Target, a LexA family protein from Ralstonia syzygii: MNQKSLPLAGERSACPSFTDKQGQYLAFIWAYHLINGRAPAERDMQRFFGVTAPSVHHMVLNLERDGLLRRQAGIARSIELLVDHNCLPVLQPTQTVITSVLRY

Starting antibody Fv: VH: QVQLQQSAAELARPGASVKMSCKASGYTFTEYAMHWIKQRPGQGLEWIGYILPKYRFIEYNQKFRDKTTLTADKSSSTAYMQLSSLTSEDSAVYYCARNQNKVAGLAYWGQGTLVTVSA VL: QAVVTQESALTTSPGETVTLTCRSSTGAVTEDHQVNWVQEKPDHLFTGLIGGTSIRLPGVPARFSGSLIGDKAALTITGAQTEDEAIYFCALWEDSDLVFGGGTKLTVL

Predicted complex (target, then binder):
Amino acid sequence: MNQKSLPLAGERSACPSFTDKQGQYLAFIWAYHLINGRAPAERDMQRFFGVTAPSVHHMVLNLERDGLLRRQAGIARSIELLVDHNCLPVLQPTQTVITSVLRY
Amino acid sequence: QVQLQQSAAELARPGASVKMSCKASGYTFTEYAMHWIKQRPGQGLEWIGYILPKYRFIEYNQKFRDKTTLTADKSSSTAYMQLSSLTSEDSAVYYCARNQNKVAGLAYWGQGTLVTVSA
Amino acid sequence: QAVVTQESALTTSPGETVTLTCRSSTGAVTEDHQVNWVQEKPDHLFTGLIGGTSIRLPGVPARFSGSLIGDKAALTITGAQTEDEAIYFCALWEDSDLVFGGGTKLTVL
């Protein structure tokens, strides 16, 4: 029986394992798509998480390697999540080096 | 019927803070982002940011990042915006508007909350 | 830092087709800007008309349509009605910020 492509009636979707940090990125990617109808660019993740471009890119490659998303290399906004949105965590407040923003 | 009911007008002194509310009804509150928009008298519109309550997903316009705090209470279906360190530049009408998902549209608007900052 | 520019005022007549435009200082308006159009009527009555450049929002009459024309976004009202007299704002998504134009006052005489 095929459990990977579609949950059956009376069965629960299996949630893959991912780290807390991976979960934050997956939740952002889903929420961004829900609001905008398209995948975020890596630049959108840099802005949201307050991290460098190489850091975002490494995380995207990490998520792809772990089978949590797929993408087309060199094509912006091509990320497709491979995790059911019901498996995704709530976004957590994140400390950043921009401390004046964090006082709220 | 989607409805957004905003809190009453605020009168405040410079340096104070105010917190306004936007109570939503007629839809599943947590599934849609709530935008906030500023209009100064005789001026155009400025986007402040949005909150998507389901995931506590918040984005701010860079200009308002140090001025505003967006929150939501899922149990009361109410979005909040707090303005801090008030100046005369903060005197405006502030609107909440519900996102239209998948198109990032500003479909439904509240009636506005007038904030007046005077010495 | 983008500046979004609209006509300050336009006049039309009932039954006519009128087109409002929206231009960005940073270059051509594209689908990536996900253009919004919003109507303001007297007493701060705001209604969303268009999102995603061309998608009519709920309850919006079919006479309103959004498009890209050349380097600009456009709102077209086909068969304007007297109740369409209002101020119309466009807004563009620029670098994750939504940037409003100054608004166009449409008079229907």

H: and L: mark the antibody's heavy and light chains, numbered sequentially along each, and target residues have no prefix. The site centered on a helix bearing F28, W30, A31, L34, I35 and N36. CDR-H2 lay against its hydrophobic face and nearby F48 and L91, while CDR-H3 hydrogen-bonded to the backbone at its end. The light chain met a basic patch made of R38, R43 and R47.

All structures were modeled, so every binding effect described here is a prediction, not a measurement. Each mutant was made from and compared with the current lead, initially the starting Fv.

## Mutant 1: H:N101Y

H:N101, in CDR-H3, rested against L34. With tyrosine there, predicted binding was sharply reduced. The model found no reliable placement for the antibody, so new contacts could not be read. A ring can suit a leucine neighbor, but this one may have been too bulky for a loop held so close to the helix.

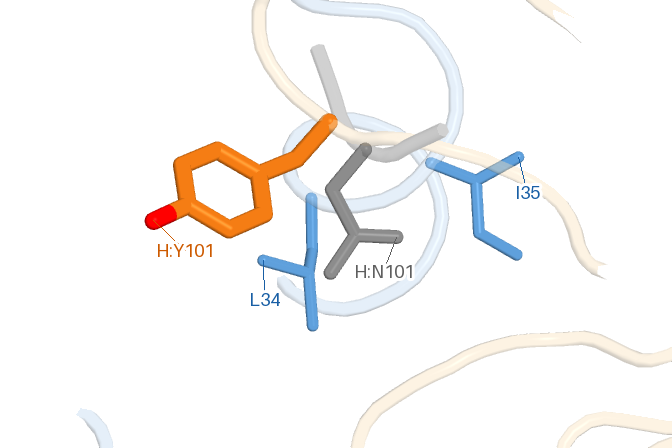
H:N101Y overlaid on the earlier pose near L34 and I35, with the old side chain gray, the new one orange and target residues blue. In every panel, a dashed line is a polar contact in that particular model; only those that persist from model to model count as bonds in the text.

## Mutant 2: H:N99F

H:N99, at the base of CDR-H3, hydrogen-bonded to the backbone of I35. The phenylalanine mutant was far less likely to bind, by the model, and had no dependable pose. Phenylalanine has no polar group to replace the amide, so it probably left that backbone without a partner while crowding the loop.

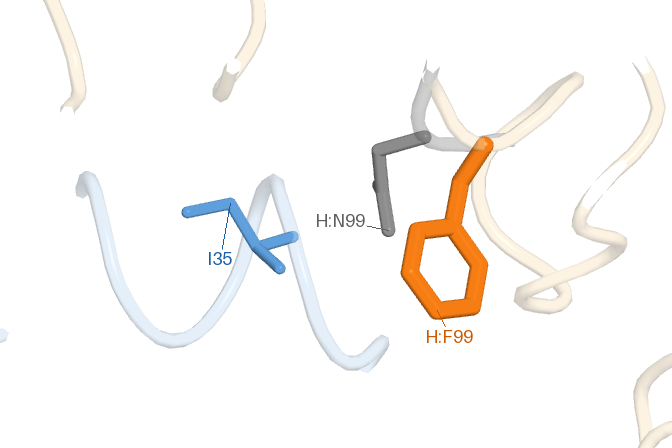
H:N99F overlaid on the earlier pose, with I35.

## Mutant 3: H:N101K

The asparagine beside L34 was next changed to lysine. This was predicted to weaken binding greatly, and the docking again became uncertain. Lysine is flexible but long, and it would bring a charge up to a hydrophobic residue. Together with the tyrosine result, this suggested a preference for a compact side chain.

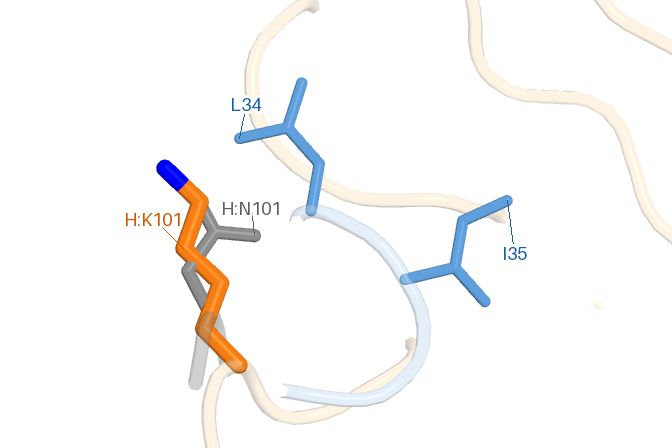
H:N101K beside L34 and I35.

## Mutant 4: H:A104Y

H:A104 made a backbone hydrogen bond with I35 and sat against N36. Predicted binding fell steeply with tyrosine, and no trustworthy complex emerged. Backbone pairing requires a close approach, which a methyl group allows and a large ring probably obstructed.

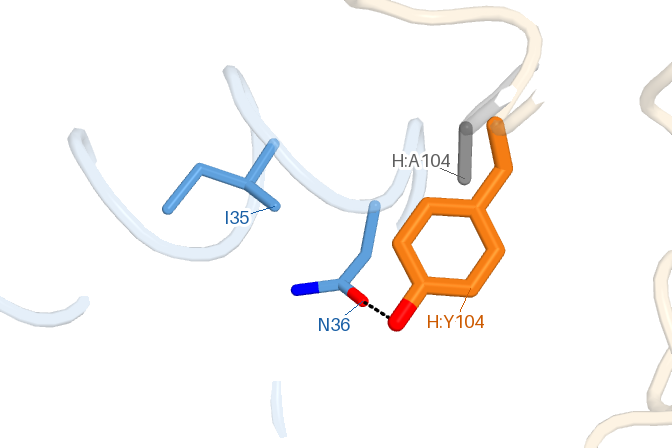
H:A104Y beside I35 and N36.

## Mutant 5: L:S96G

L:S96, in CDR-L3, hydrogen-bonded to D44 and leaned on R47. Changing it to glycine was predicted to strengthen binding, and the mutant became the current lead. L:G96 lost the bond to D44 and only grazed R47, but neighboring L:D95, already paired with R43, gained a salt bridge to R47. The extra room or backbone freedom probably let that aspartate reach both arginines, outweighing the lost bond.

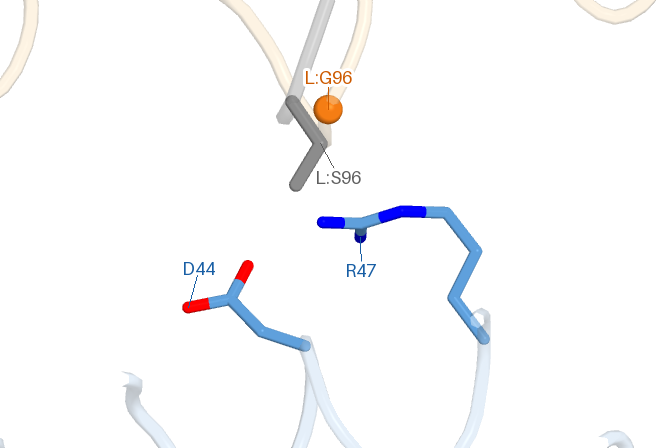
L:S96G with D44 and R47.

## Mutant 6: H:Q100W

H:Q100, in CDR-H3, had only marginal contact with I35. By the model, tryptophan made the antibody much less likely to bind, leaving its position on the target unresolved. So faint an original contact did not explain the loss. The indole may have disturbed the shape of the loop.

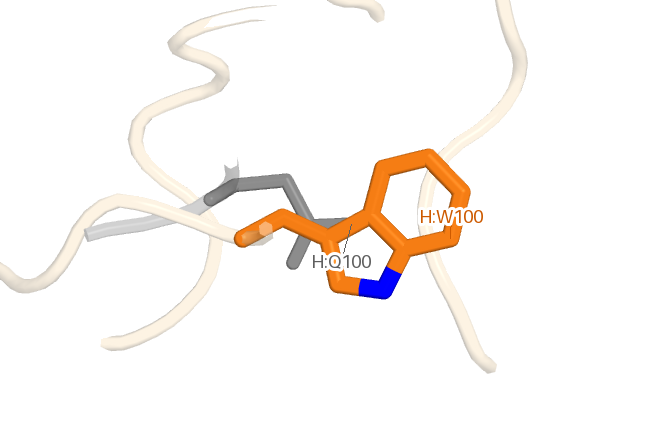
Close-up of H:Q100W, with no target residue near enough to be drawn.

## Mutant 7: H:N101F

H:N101, still against L34 in the current lead, was replaced by phenylalanine. Predicted binding was reduced. The ring did lie on L34, and H:Y55 gained contact there too, but H:K102 lost its backbone hydrogen bond with I35. The larger residue seemed to add hydrophobic contact at the cost of loop alignment. The penalty was milder than with tyrosine or lysine, although those were tested before L:S96G.

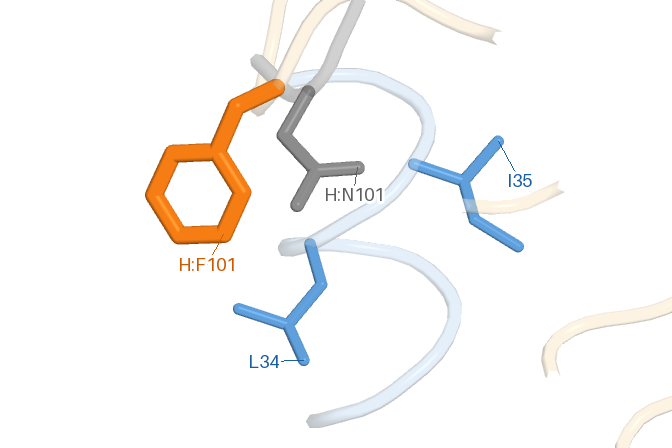
H:N101F beside L34 and I35.

## Mutant 8: H:K102S

H:K102 lay along H33, L34 and G37, and its backbone hydrogen-bonded with L34 and I35. Shortening it to serine was predicted to weaken binding. The backbone bonds survived, but the packing was gone. Lysine's long aliphatic stem probably covered the end of the helix in a way serine could not.

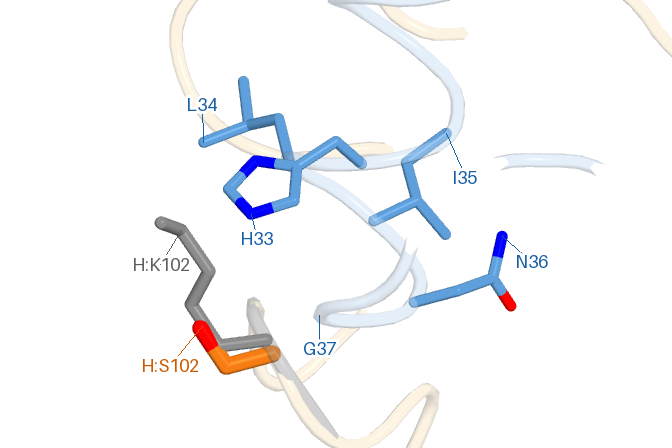
H:K102S with target residues H33 through G37.

## Mutant 9: H:R56N

H:R56, in CDR-H2, had started against V90 but in the current lead merely brushed L91. With asparagine, predicted binding was improved, and the edit was carried forward alongside L:S96G. H:N56 was equally peripheral in this model, so contacts did not account for the gain. A short neutral residue may have suited this hydrophobic target loop better than a long, charged one with no acidic partner.

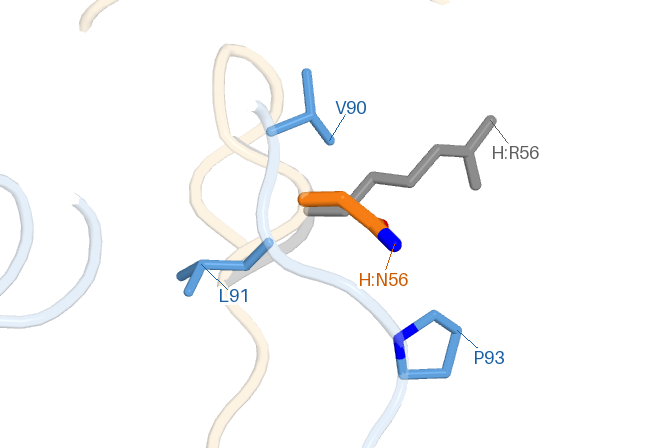
H:R56N near V90, L91 and P93.

## Mutant 10: H:V103I

H:V103, in CDR-H3, lightly touched I35 and N36. Isoleucine left predicted binding essentially unchanged, and the edit was not kept. Its contacts were just as faint, suggesting that the added carbon found no useful target surface.

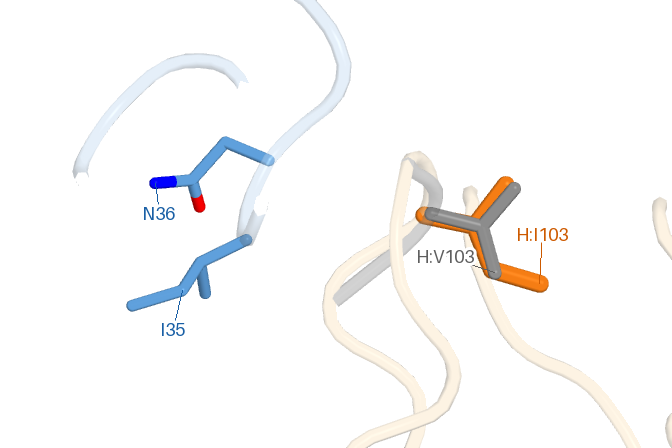
H:V103I near I35 and N36.

## Mutant 11: H:Y50M

H:Y50, in CDR-H2, was one of the residues enclosing I35. The methionine mutant was more likely to bind, by the model, and took over as the current lead. H:M50 pressed on the same isoleucine, with no new partner to explain the gain. A flexible nonpolar chain may have fitted around branched I35 better than a rigid phenol did.

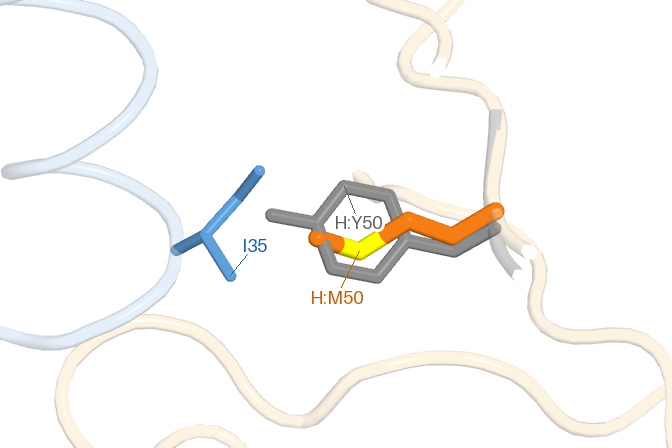
H:Y50M against I35.

## Mutant 12: H:E59Q

H:E59, in CDR-H2, rested on F48. Swapping its acid for an amide made no clear difference to predicted binding, so glutamate stayed. H:Q59 only skimmed F48, which suggested that neither the charge nor close contact mattered much here.

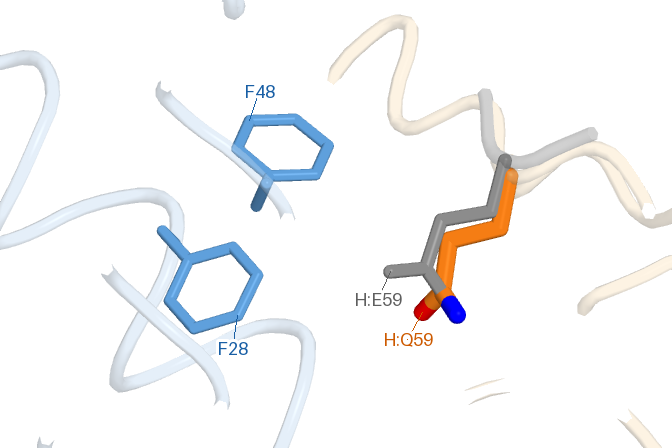
H:E59Q near F28 and F48.

## Mutant 13: H:L52W

H:L52, in CDR-H2, fitted against A31 and I35. Tryptophan was predicted to weaken binding severely. It touched the same residues, but the antibody shifted on the target. H:Y55 traded its backbone hydrogen bond with L91 for packing, H:E59 left F48, and H:N101 left L34. The indole apparently exceeded the space over A31 and displaced the surrounding loops.

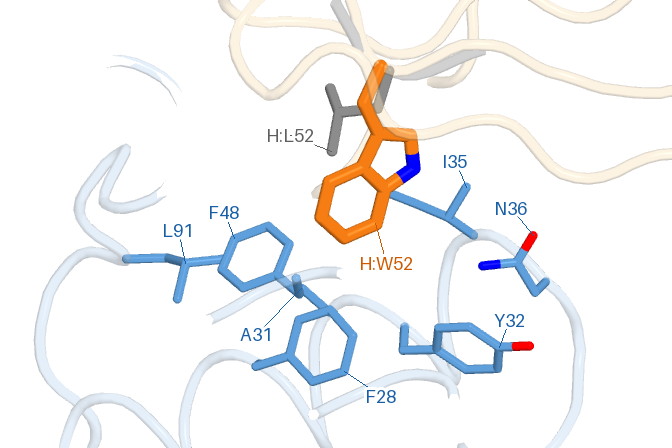
H:L52W with the old binder overlaid on the new pose, among target residues including F28, A31, I35, F48 and L91.

## Mutant 14: H:K54R

H:K54, in CDR-H2, sat at the fringe of H85, N86 and V90. With arginine, predicted binding stayed about level, and the current lead was retained. H:R54 did form a hydrogen bond to N86, but a bond at the rim competes with water and may have added little.

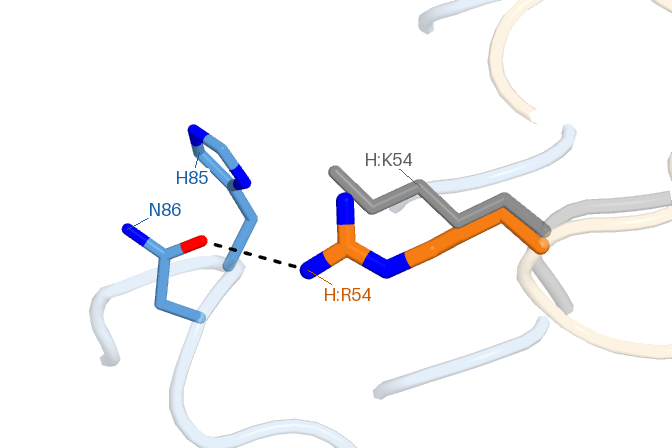
H:K54R near H85 and N86.

## Mutant 15: H:L52V

The leucine against A31 and I35 was this time shortened to valine. Predicted binding dropped heavily, and the model could not settle on a credible pose. Valine branches closer to the backbone and probably fell short of the helix. With tryptophan also penalized, the position appeared to need leucine's size and shape, not just hydrophobicity.

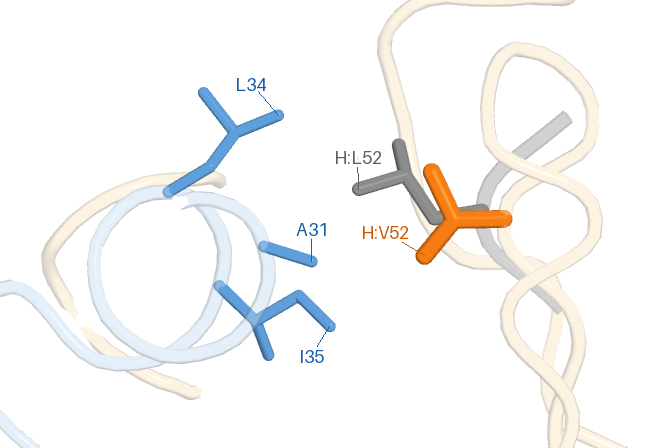
H:L52V near A31, L34 and I35.

## The final design

The best design overall was mutant 11, carrying H:Y50M/H:R56N/L:S96G: VH: QVQLQQSAAELARPGASVKMSCKASGYTFTEYAMHWIKQRPGQGLEWIGMILPKYNFIEYNQKFRDKTTLTADKSSSTAYMQLSSLTSEDSAVYYCARNQNKVAGLAYWGQGTLVTVSA VL: QAVVTQESALTTSPGETVTLTCRSSTGAVTEDHQVNWVQEKPDHLFTGLIGGTSIRLPGVPARFSGSLIGDKAALTITGAQTEDEAIYFCALWEDGDLVFGGGTKLTVL

It was predicted to bind far better than the starting Fv, and its interface was modeled with confidence. In the final model H:N56 hydrogen-bonded to the backbone of L91. That bond was absent when the edit was first made, so it offered only a tentative explanation for the earlier gain.

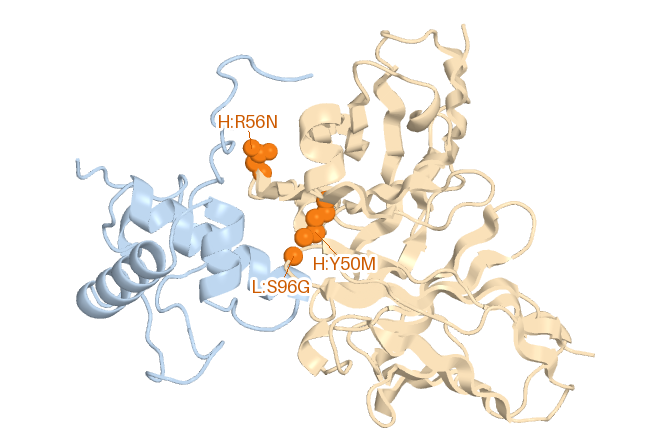
The final complex, with the target pale blue, the binder pale orange and the side chains that differ from the start shown as orange spheres.

## What the predictions favored

The interface was built around I35. The predictions favored a fitted hydrophobic enclosure for it, with leucine at H:52 and methionine over tyrosine at H:50. H:A33 and H:F57 completed the enclosure, with H:F57 also reaching F28, A31, F48 and L91, while H:Y55 engaged W30 and the L91 backbone. Those three positions were never varied, so their importance was inferred from contacts alone.

At the end of the helix, the models favored a CDR-H3 that kept its hydrogen bonds to the backbone of L34 and I35. That meant compact asparagines at H:99 and H:101, alanine at H:104 and the long lysine at H:102. Aromatic replacements at H:99, H:100, H:101 and H:104 all reduced predicted binding, as did lysine at H:101, serine at H:102 and either a larger or a smaller residue at H:52.

The basic patch was met by acidic side chains, with L:D32 (untested) on R38 and L:D95 on R43 and R47, the latter apparently helped by glycine at L:96. Beside L91, asparagine was favored over arginine at H:56. Conservative swaps at H:54, H:59 and H:103 changed little. All the predicted gains came from smaller side chains that left CDR-H3 as it was.